Interviewer: The target is a glyoxalase from Sphingomonadaceae, and the binder is a nanobody.

Target sequence: MKLGTVTFFARDVDALAGFYTAALGLSPTVDDPPRYREVGAGGANIGFAAQAAYQTLCLEDEANPTGLRNILTFALPDANGMTDAVLRAVGCGAAVVRSPYSTHFGSMMAVLRDPEGNVFRLNAPLNADRPA

Starting nanobody: QVQLQESGGGLVQAGGSLRLSCAASGSIFNIIFTGWYRQAPGKQRELVAAIRPDGVTAYANSVKGRFTISRDNAANTVYLQMNSLKPEDTAVYYCNVYQRIGALKFEYYWGQGTQVTVSS

Structure prediction before any mutation:
């Protein structure tokens, strides 16, 4: 068993898929507008389904979620790219929830919000040999 | 298809100011943002400032409060006002356009760069 796809219910399929393509450099894998688009995210894909998918999946009562239930985390190769990645995402329409910070387990993280309010993280290994 | 030309670089003493200009021509449509990047010797090119078509700006922390990006839509020109310059601001500065050229296809277009040198 492996994860194939994580799917967002998008208010605007083209705009939201466009954000992840532009901000994070993800490549399209499925183009079925206006109902569905999909982008590659390494080991799994990210899908963007139109609001009608709630009805198709018999999930109509779930169409107005409250609170945050999920966070996707995208890995950077190292911390040197973190500032550039955050700034690029903001230039593409993201909001910063938490600016880059160091964790006690040797990573740098940032917390961002996409144009539809979904929260995601950027994570990178910290360079442990940098003195303070 | 987008042509970008920077100007306004030069040598300046620490604490001084410079204003960079970037004139754009060609097929200017579906712009995600226009920005300034810089590349110091031995370092990767880094985004310094960006401006969206709706006027929202973003800045690298290292320049926030010192640098200001602005745009003149009538002239198709983007500016970077650089104040309180430091020797670590020494780099080649590139203007760029990030453009949507297809449904989910995006491209960077770059100018040739302008040298900024800040002496101590």
């Amino acid at each position: 068993m492996k994860l194939g796809t994580v799917t967002f219910f998008a208010r605007d399929v083209d705009a939201l898929a466009g954000f992840y393509t532009a901000a994070l450099g993800l490549s399209p894998t499925v183009d079925d507008p206006p109902r569905y688009r999909e982008v590659g995210a390494g080991g799994a894909n990210i899908g963007f389904a139109a609001q009608a998918a709630y009805q198709t999946l018999c999930l109509e009562d779930e169409a107005n979620p409250t609170g945050l239930r999920n966070i996707l985390t995208f890995a950077l190769p190292d911390a040197n790219g973190m500032t550039d990645a955050v700034l690029r995402a903001v230039g593409c329409g993201a909001a910063v929830v938490r600016s880059p910070y160091s964790t006690h387990f040797g990573s740098m993280m940032a917390v961002l919000r996409d144009p539809e309010g979904n929260v995601f993280r950027l994570n990178a290994p910290l360079n442990a040999d940098r003195p303070a | 298809q987008v042509q970008l030309q920077e100007s306004g670089g030069g040598l300046v003493q620490a604490g001084g100011s410079l204003r960079l200009s970037c004139a754009a021509s060609g097929s200017i449509f579906n712009i995600i943002f226009t920005g300034w990047y810089r590349q110091a010797p031995g370092k990767q090119r880094e985004l310094v400032a960006a401006i969206r078509p709706d006027g929202v700006t973003a800045y690298a922390n290292s320049v926030k409060g010192r640098f200001t990006i602005s745009r003149d839509n009538a002239a198709n020109t983007v500016y970077l006002q650089m104040n309180s310059l430091k020797p670590e601001d020494t780099a080649v500065y590139y203007c760029n356009v990030y453009q949507r050229i297809g449904a989910l296809k995006f491209e960077y277009y770059w100018g040739q760069g302008t040298q900024v040198t800040v002496s101590s």

Where do they meet?

Designer: Mainly on two target helices, one carrying Gly18, Thr21 and Ala22, the other Asp84, Leu87, Arg88, Val90, Gly91 and Cys92. The binder's CDR1, CDR2 and framework Leu47 face the second helix, while CDR3 spans both. Numbering runs sequentially along each chain. All structures and outcomes here are computed, not measured.

Interviewer: What happens with serine in place of the binder's Tyr98?

Designer: The variant ranks far worse. In CDR3, Tyr98 rests against target Ala22 and Cys92 and hydrogen-bonds to Arg88 and the Ala22 backbone. With serine, no reliable binding mode emerges, probably because it is too short to bridge the helices. The starting design remains the current lead.

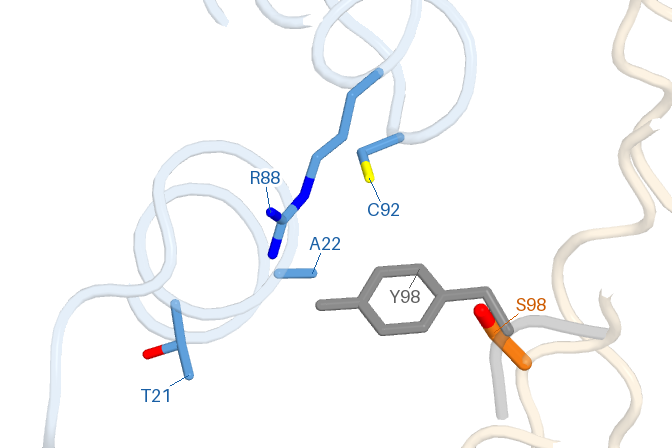
Serine (orange) in place of Tyr98 (gray), overlaid on the earlier pose, with target Thr21, Ala22, Arg88 and Cys92 in blue. Here and below, any dashes link polar atoms that lie close in one sampled model; a bond that most other predictions lack is treated as absent in the text.

Interviewer: What about leucine in place of Phe33, asparagine in place of Arg52 and methionine in place of Ala103?

Designer: Predicted affinity falls sharply, and the binder's placement becomes uncertain. Phe33 covers target Gly91 and Cys92, Arg52 also meets Gly91, and Ala103 only grazes target Arg37. Glycine leaves backbone exposed, which may suit large, flat groups, but the three changes cannot be separated.

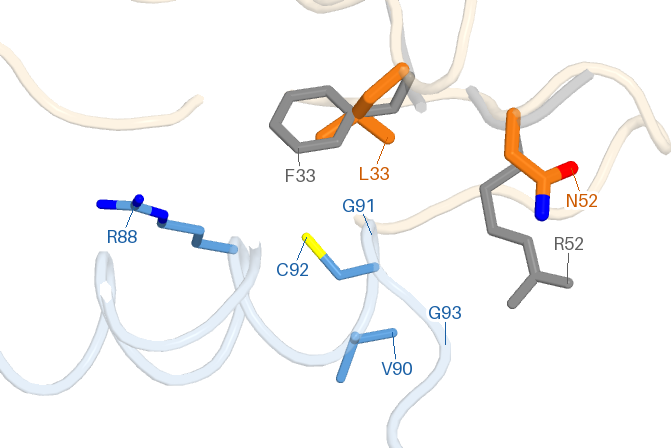
Leucine in place of Phe33 and asparagine in place of Arg52, overlaid on the earlier pose near target Gly91 and Cys92.

Interviewer: And leucine in place of Ile32?

Designer: This ranks better and becomes the current lead. Either residue touches target Cys92 from CDR1, but binder Arg52 now hydrogen-bonds to the backbone of target Val90 and reaches Gly93. Moving the side chain's branch outward may let the neighboring loop settle closer.

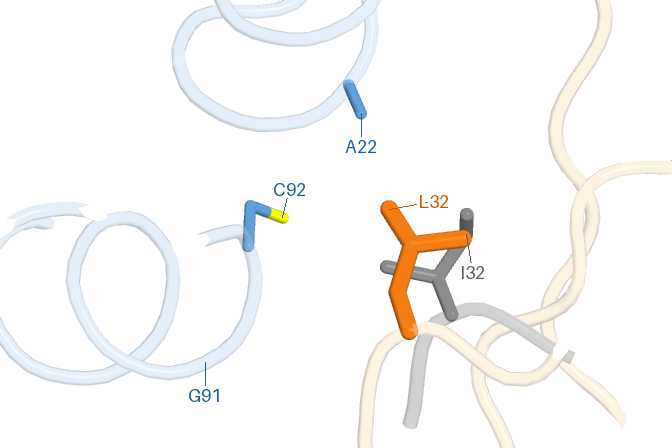
Leucine in place of Ile32, with target Ala22, Gly91 and Cys92.

Interviewer: How about aspartate in place of Leu32, glycine in place of Ala58 and leucine in place of Phe106?

Designer: The variant ranks much lower, with no dependable pose. In the current lead, Leu32 meets target Cys92, Ala58 meets target Val90, and Phe106 lies over target Gly18, Thr21 and Ala22. Adding charge to a nonpolar contact and trimming the others could each contribute.

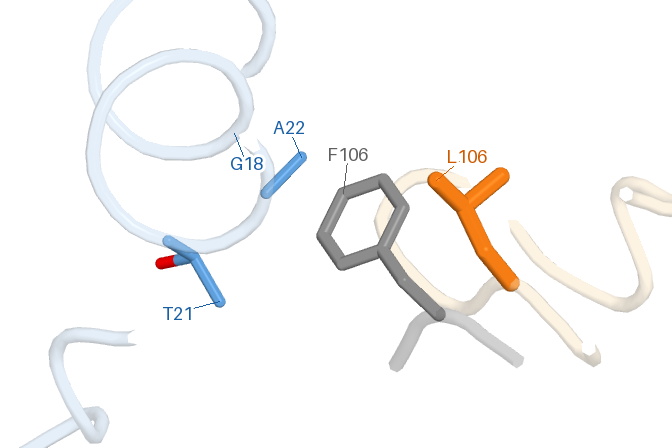
Leucine in place of Phe106, overlaid on the earlier pose beside target Gly18, Thr21 and Ala22.

Interviewer: What does valine in place of Phe106 do?

Designer: Predicted affinity decreases steeply. Valine keeps target Ala22 but misses Gly18 and Thr21. Binder Arg100 and Leu104 pick those up, while Leu32 loses target Cys92 and Arg52 loses target Gly93. The broad ring seems to cover this shallow surface in a way its CDR3 neighbors cannot replace.

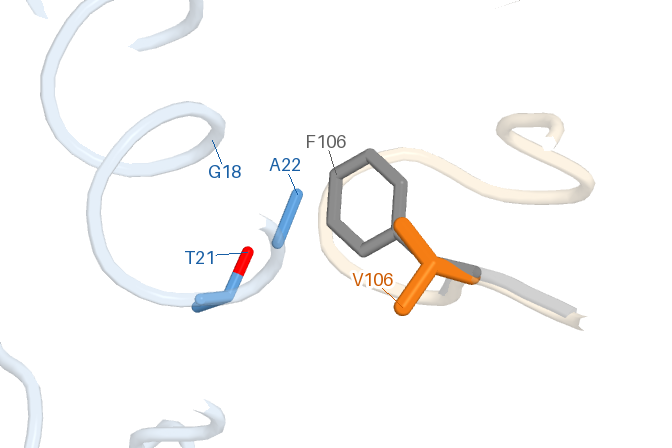
Valine in place of Phe106, with target Gly18, Thr21 and Ala22.

Interviewer: Take asparagine in place of Arg52, alanine in place of Tyr59 and valine in place of Tyr108.

Designer: That ranks far worse, and the complex is no longer modelled with confidence. Asparagine may be too short for Arg52's bond to the target's Val90 backbone, and valine cannot reproduce Tyr108's hydrogen bond to target Arg88. Tyr59 merely brushes target Leu87, so it is a less likely cause.

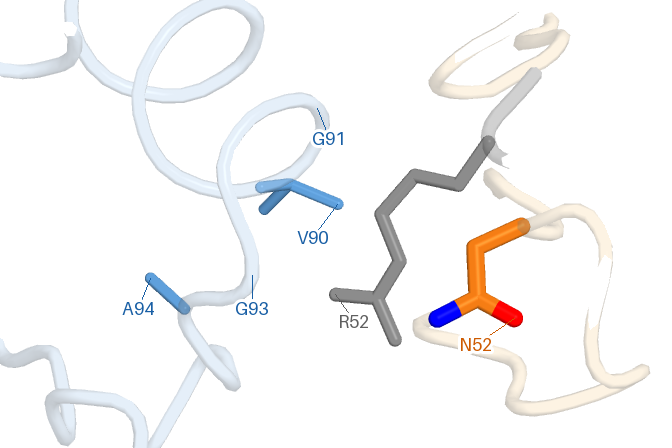
Asparagine in place of Arg52, with target Val90, Gly91, Gly93 and Ala94.

Interviewer: And phenylalanine in place of Tyr98, with valine in place of Ile101?

Designer: It ranks lower. The ring still lies against target Ala22 and Cys92 and touches Arg88, but without the hydroxyl it cannot hydrogen-bond to Arg88 or the Ala22 backbone. Binder position 101 has no stable contact either way, which points to the hydroxyl without proving it responsible.

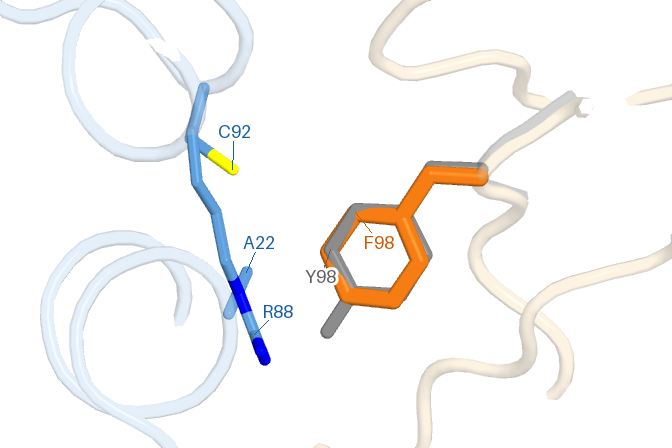
Phenylalanine in place of Tyr98, with target Ala22, Arg88 and Cys92.

Interviewer: What about isoleucine in place of both Leu32 and Phe33, plus valine in place of Arg52?

Designer: Predicted affinity falls a long way, leaving no trustworthy pose. In the current lead these residues surround the end of the target helix, covering Arg88 and Val90 through Gly93. The replacements all branch close to the backbone and plausibly lack the shape and reach to do that.

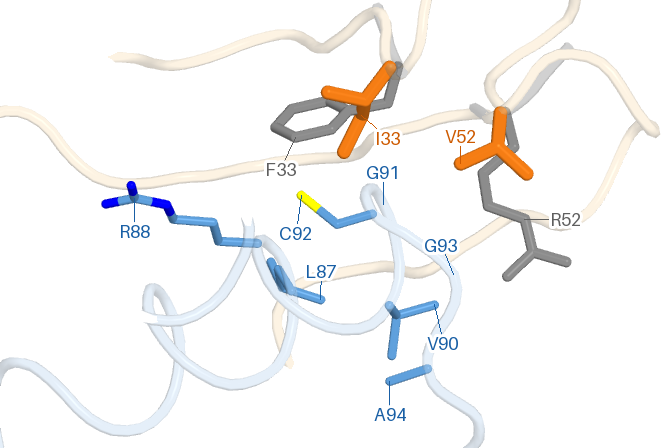
Valine in place of Arg52 and isoleucine in place of Phe33, overlaid on the earlier pose near target Arg88 and Val90 through Ala94.

Interviewer: How does it go with valine in place of Leu32, proline in place of Leu104 and leucine in place of Tyr108?

Designer: The variant ranks much worse and cannot be placed reliably. Leu104 sits among target Ala17, Pro28 and Arg37, and proline could distort CDR3 there. Tyr108's bond to target Arg88 is also forfeited, and valine may fall short of target Cys92. Any of these could matter.

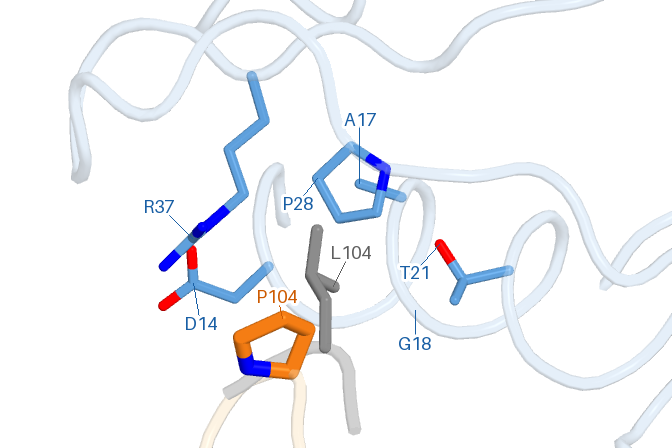
Proline in place of Leu104, overlaid on the earlier pose near target Ala17, Pro28 and Arg37.

Interviewer: And glutamine in place of Tyr59?

Designer: Predicted affinity is essentially unchanged, so the current lead keeps tyrosine. Both residues only skim target Leu87, suggesting that the ring at this CDR2 position contributes little.

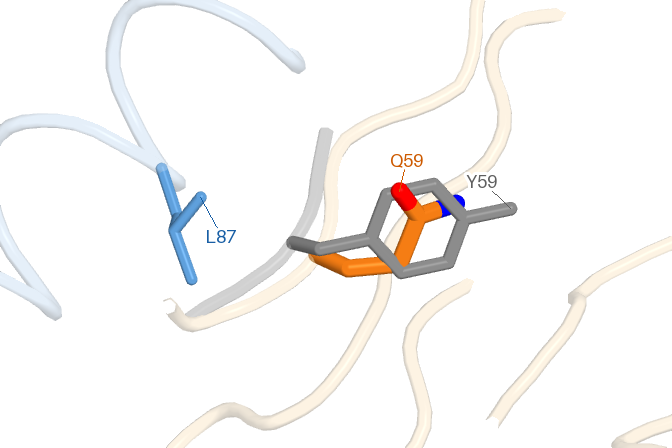
Glutamine in place of Tyr59, with target Leu87.

Interviewer: What of valine in place of Tyr59 together with glutamate in place of Tyr98?

Designer: The pair ranks far lower, with no clear binding mode. Tyr59 hardly engages target Leu87, so suspicion falls on losing Tyr98. Glutamate could in principle pair with target Arg88, but it offers a charge where a ring rests against target Ala22 and Cys92.

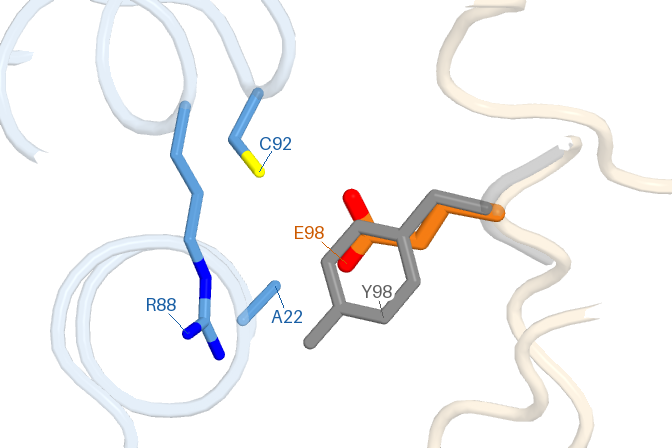
Glutamate in place of Tyr98, overlaid on the earlier pose beside target Ala22, Arg88 and Cys92.

Interviewer: How about methionine in place of Leu104?

Designer: Predicted affinity rises, and this is now the current lead. Methionine keeps the contacts with target Ala17, Pro28 and Arg37 and adds Gly18. Its longer, flexible nonpolar chain probably follows the surface beside the helix more closely.

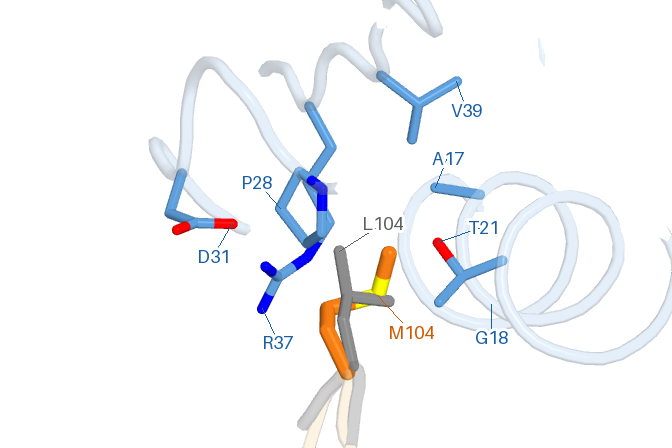
Methionine in place of Leu104, with target residues including Ala17, Gly18, Pro28 and Arg37.

Interviewer: And valine in place of Phe33?

Designer: That ranks far worse, and the pose becomes uncertain. Phe33 lies across target Gly91 and Cys92, and here its replacement is the only change. Valine is nonpolar too, so the ring's size and flatness are probably what count.

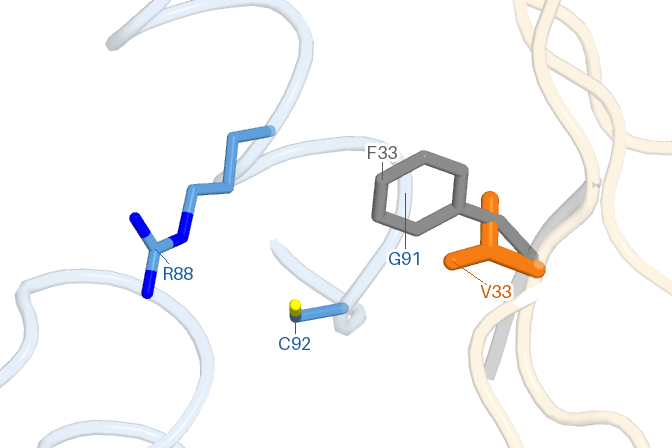
Valine in place of Phe33, overlaid on the earlier pose beside target Arg88, Gly91 and Cys92.

Interviewer: What happens with aspartate in place of Phe29 and serine in place of Tyr59?

Designer: The variant ranks higher, and both changes join the current lead. Binder position 29 makes no lasting contact before or after, and serine, like tyrosine, only grazes target Leu87. Binder Tyr98 even loses its hydrogen bond to target Arg88. The contacts do not explain this gain.

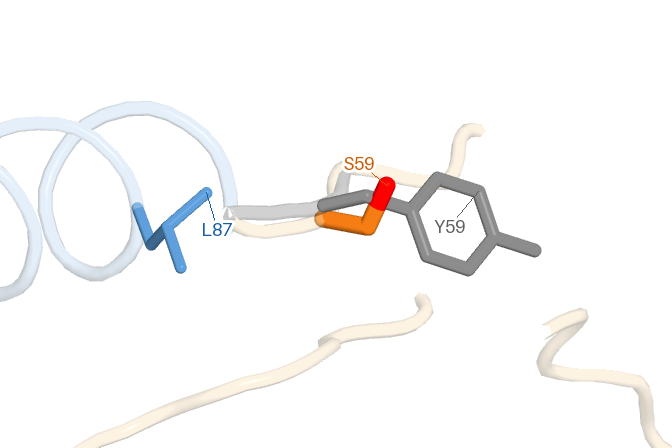
Serine in place of Tyr59, with target Leu87.

Interviewer: Take leucine in place of Tyr98.

Designer: There is a large decrease in predicted affinity. Leucine scarcely reaches target Ala22 and Cys92, and its side chain cannot hydrogen-bond to the Ala22 backbone. Alongside serine, phenylalanine and glutamate, it suggests that this position needs both the ring and the hydroxyl at its tip.

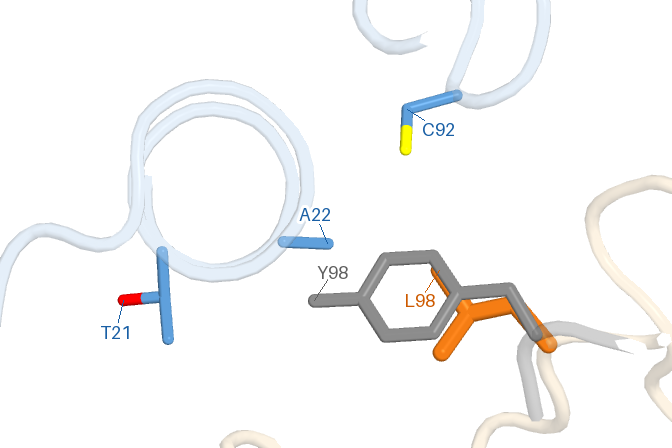
Leucine in place of Tyr98, with target Thr21, Ala22 and Cys92.

Interviewer: What about isoleucine in place of Ser59, lysine in place of Glu107 and aspartate in place of Tyr108?

Designer: Predicted affinity increases, and all three enter the current lead. Asp108 forms a salt bridge with target Arg88 where tyrosine offers a hydrogen bond. That arginine also gains a hydrogen bond from binder Tyr37 and contact with binder Leu47, while binder Ala58 reaches target Leu87. Position 59 stays marginal and 107 has no stable contact, so the charge pair is the likeliest cause, though it is not isolated.

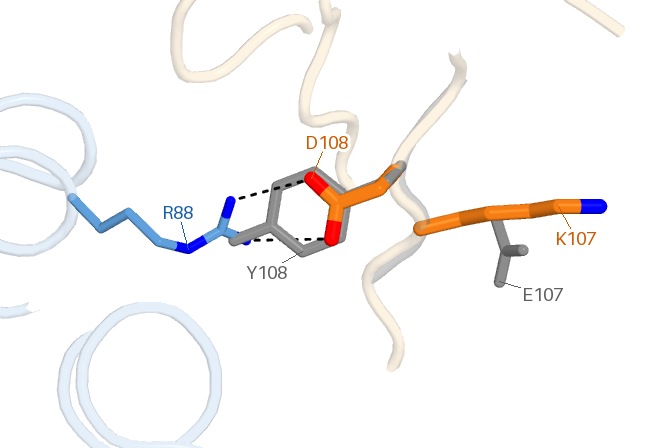
Aspartate in place of Tyr108 and lysine in place of Glu107, with target Arg88.

Interviewer: And leucine in place of Asp108?

Designer: It ranks much lower, without a convincing pose. Leucine resembles aspartate in shape but cannot form the salt bridge with target Arg88, which suggests that the arginine needs a polar partner here.

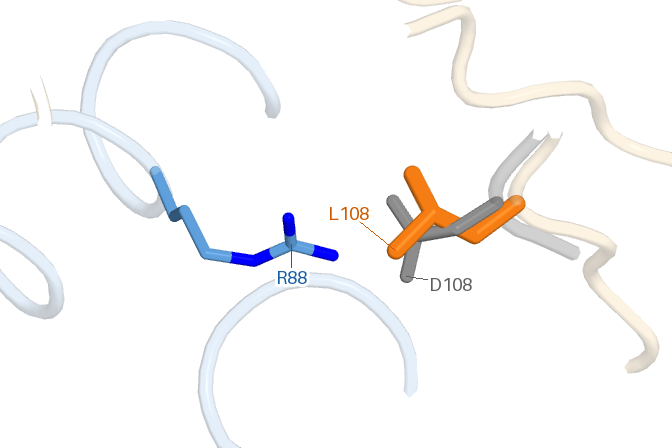
Leucine in place of Asp108, overlaid on the earlier pose beside target Arg88.

Interviewer: What does phenylalanine in place of Asp108 do?

Designer: Predicted affinity falls steeply. The ring leans on target Arg88, and binder Tyr98 regains its hydrogen bond to that residue. However, the salt bridge disappears, along with the arginine's contacts to binder Tyr37 and Leu47. Packing against the charge appears to be a poor substitute for pairing with it.

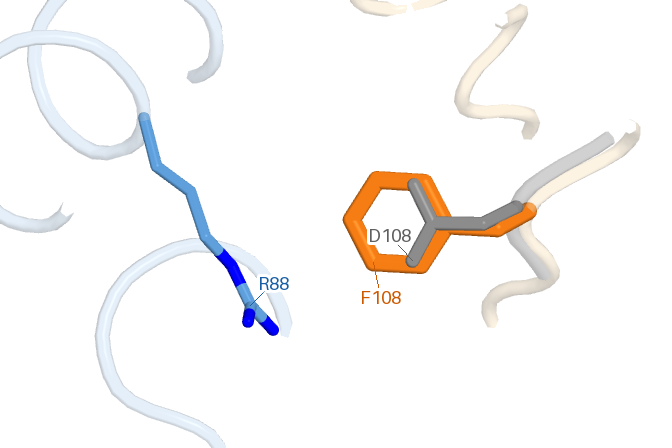
Phenylalanine in place of Asp108, with target Arg88.

Interviewer: Which design ranks best overall?

Designer: The one carrying Asp29, Leu32, Ile59, Met104, Lys107 and Asp108. It ranks far better than the start, and its interface is predicted with confidence.

Final sequence: QVQLQESGGGLVQAGGSLRLSCAASGSIDNILFTGWYRQAPGKQRELVAAIRPDGVTAIANSVKGRFTISRDNAANTVYLQMNSLKPEDTAVYYCNVYQRIGAMKFKDYWGQGTQVTVSS

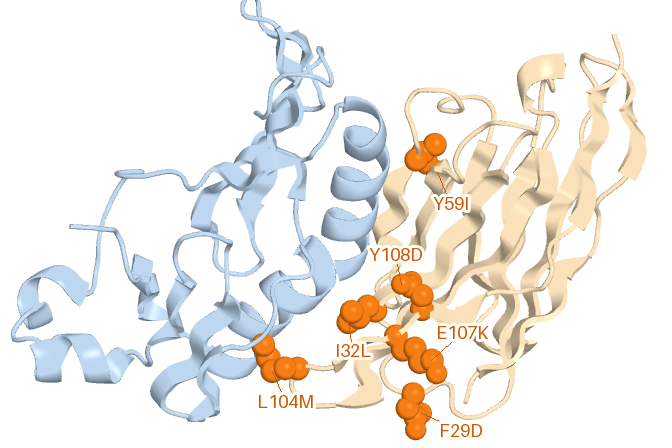
The whole final complex, with the target pale blue, the binder pale orange and side chains that differ from the start as orange spheres.

Interviewer: So what does this target want from a binder?

Designer: The predictions favor broad side chains over its small helical residues. That means binder Phe33 over target Gly91 and Cys92, Phe106 over target Gly18, Thr21 and Ala22, and Tyr98 between the helices, its hydroxyl bonded to the target's Ala22 backbone. They also favor polar partners for target Arg88, chiefly binder Asp108, supported by framework Tyr37.

Around that core, flexible methionine is preferred to leucine at binder position 104, and leucine to isoleucine at 32. Binder Arg52 supplies a long hydrogen-bond donor for the target's Val90 backbone, though it is never changed alone. Binder Leu47 and Ala58 cover target Leu87, while binder position 59 appears to tolerate varied side chains.

The predictions argue against shrinking the rings at binder positions 33, 98 and 106, against a purely nonpolar residue at 108, and probably against removing Tyr98's hydroxyl.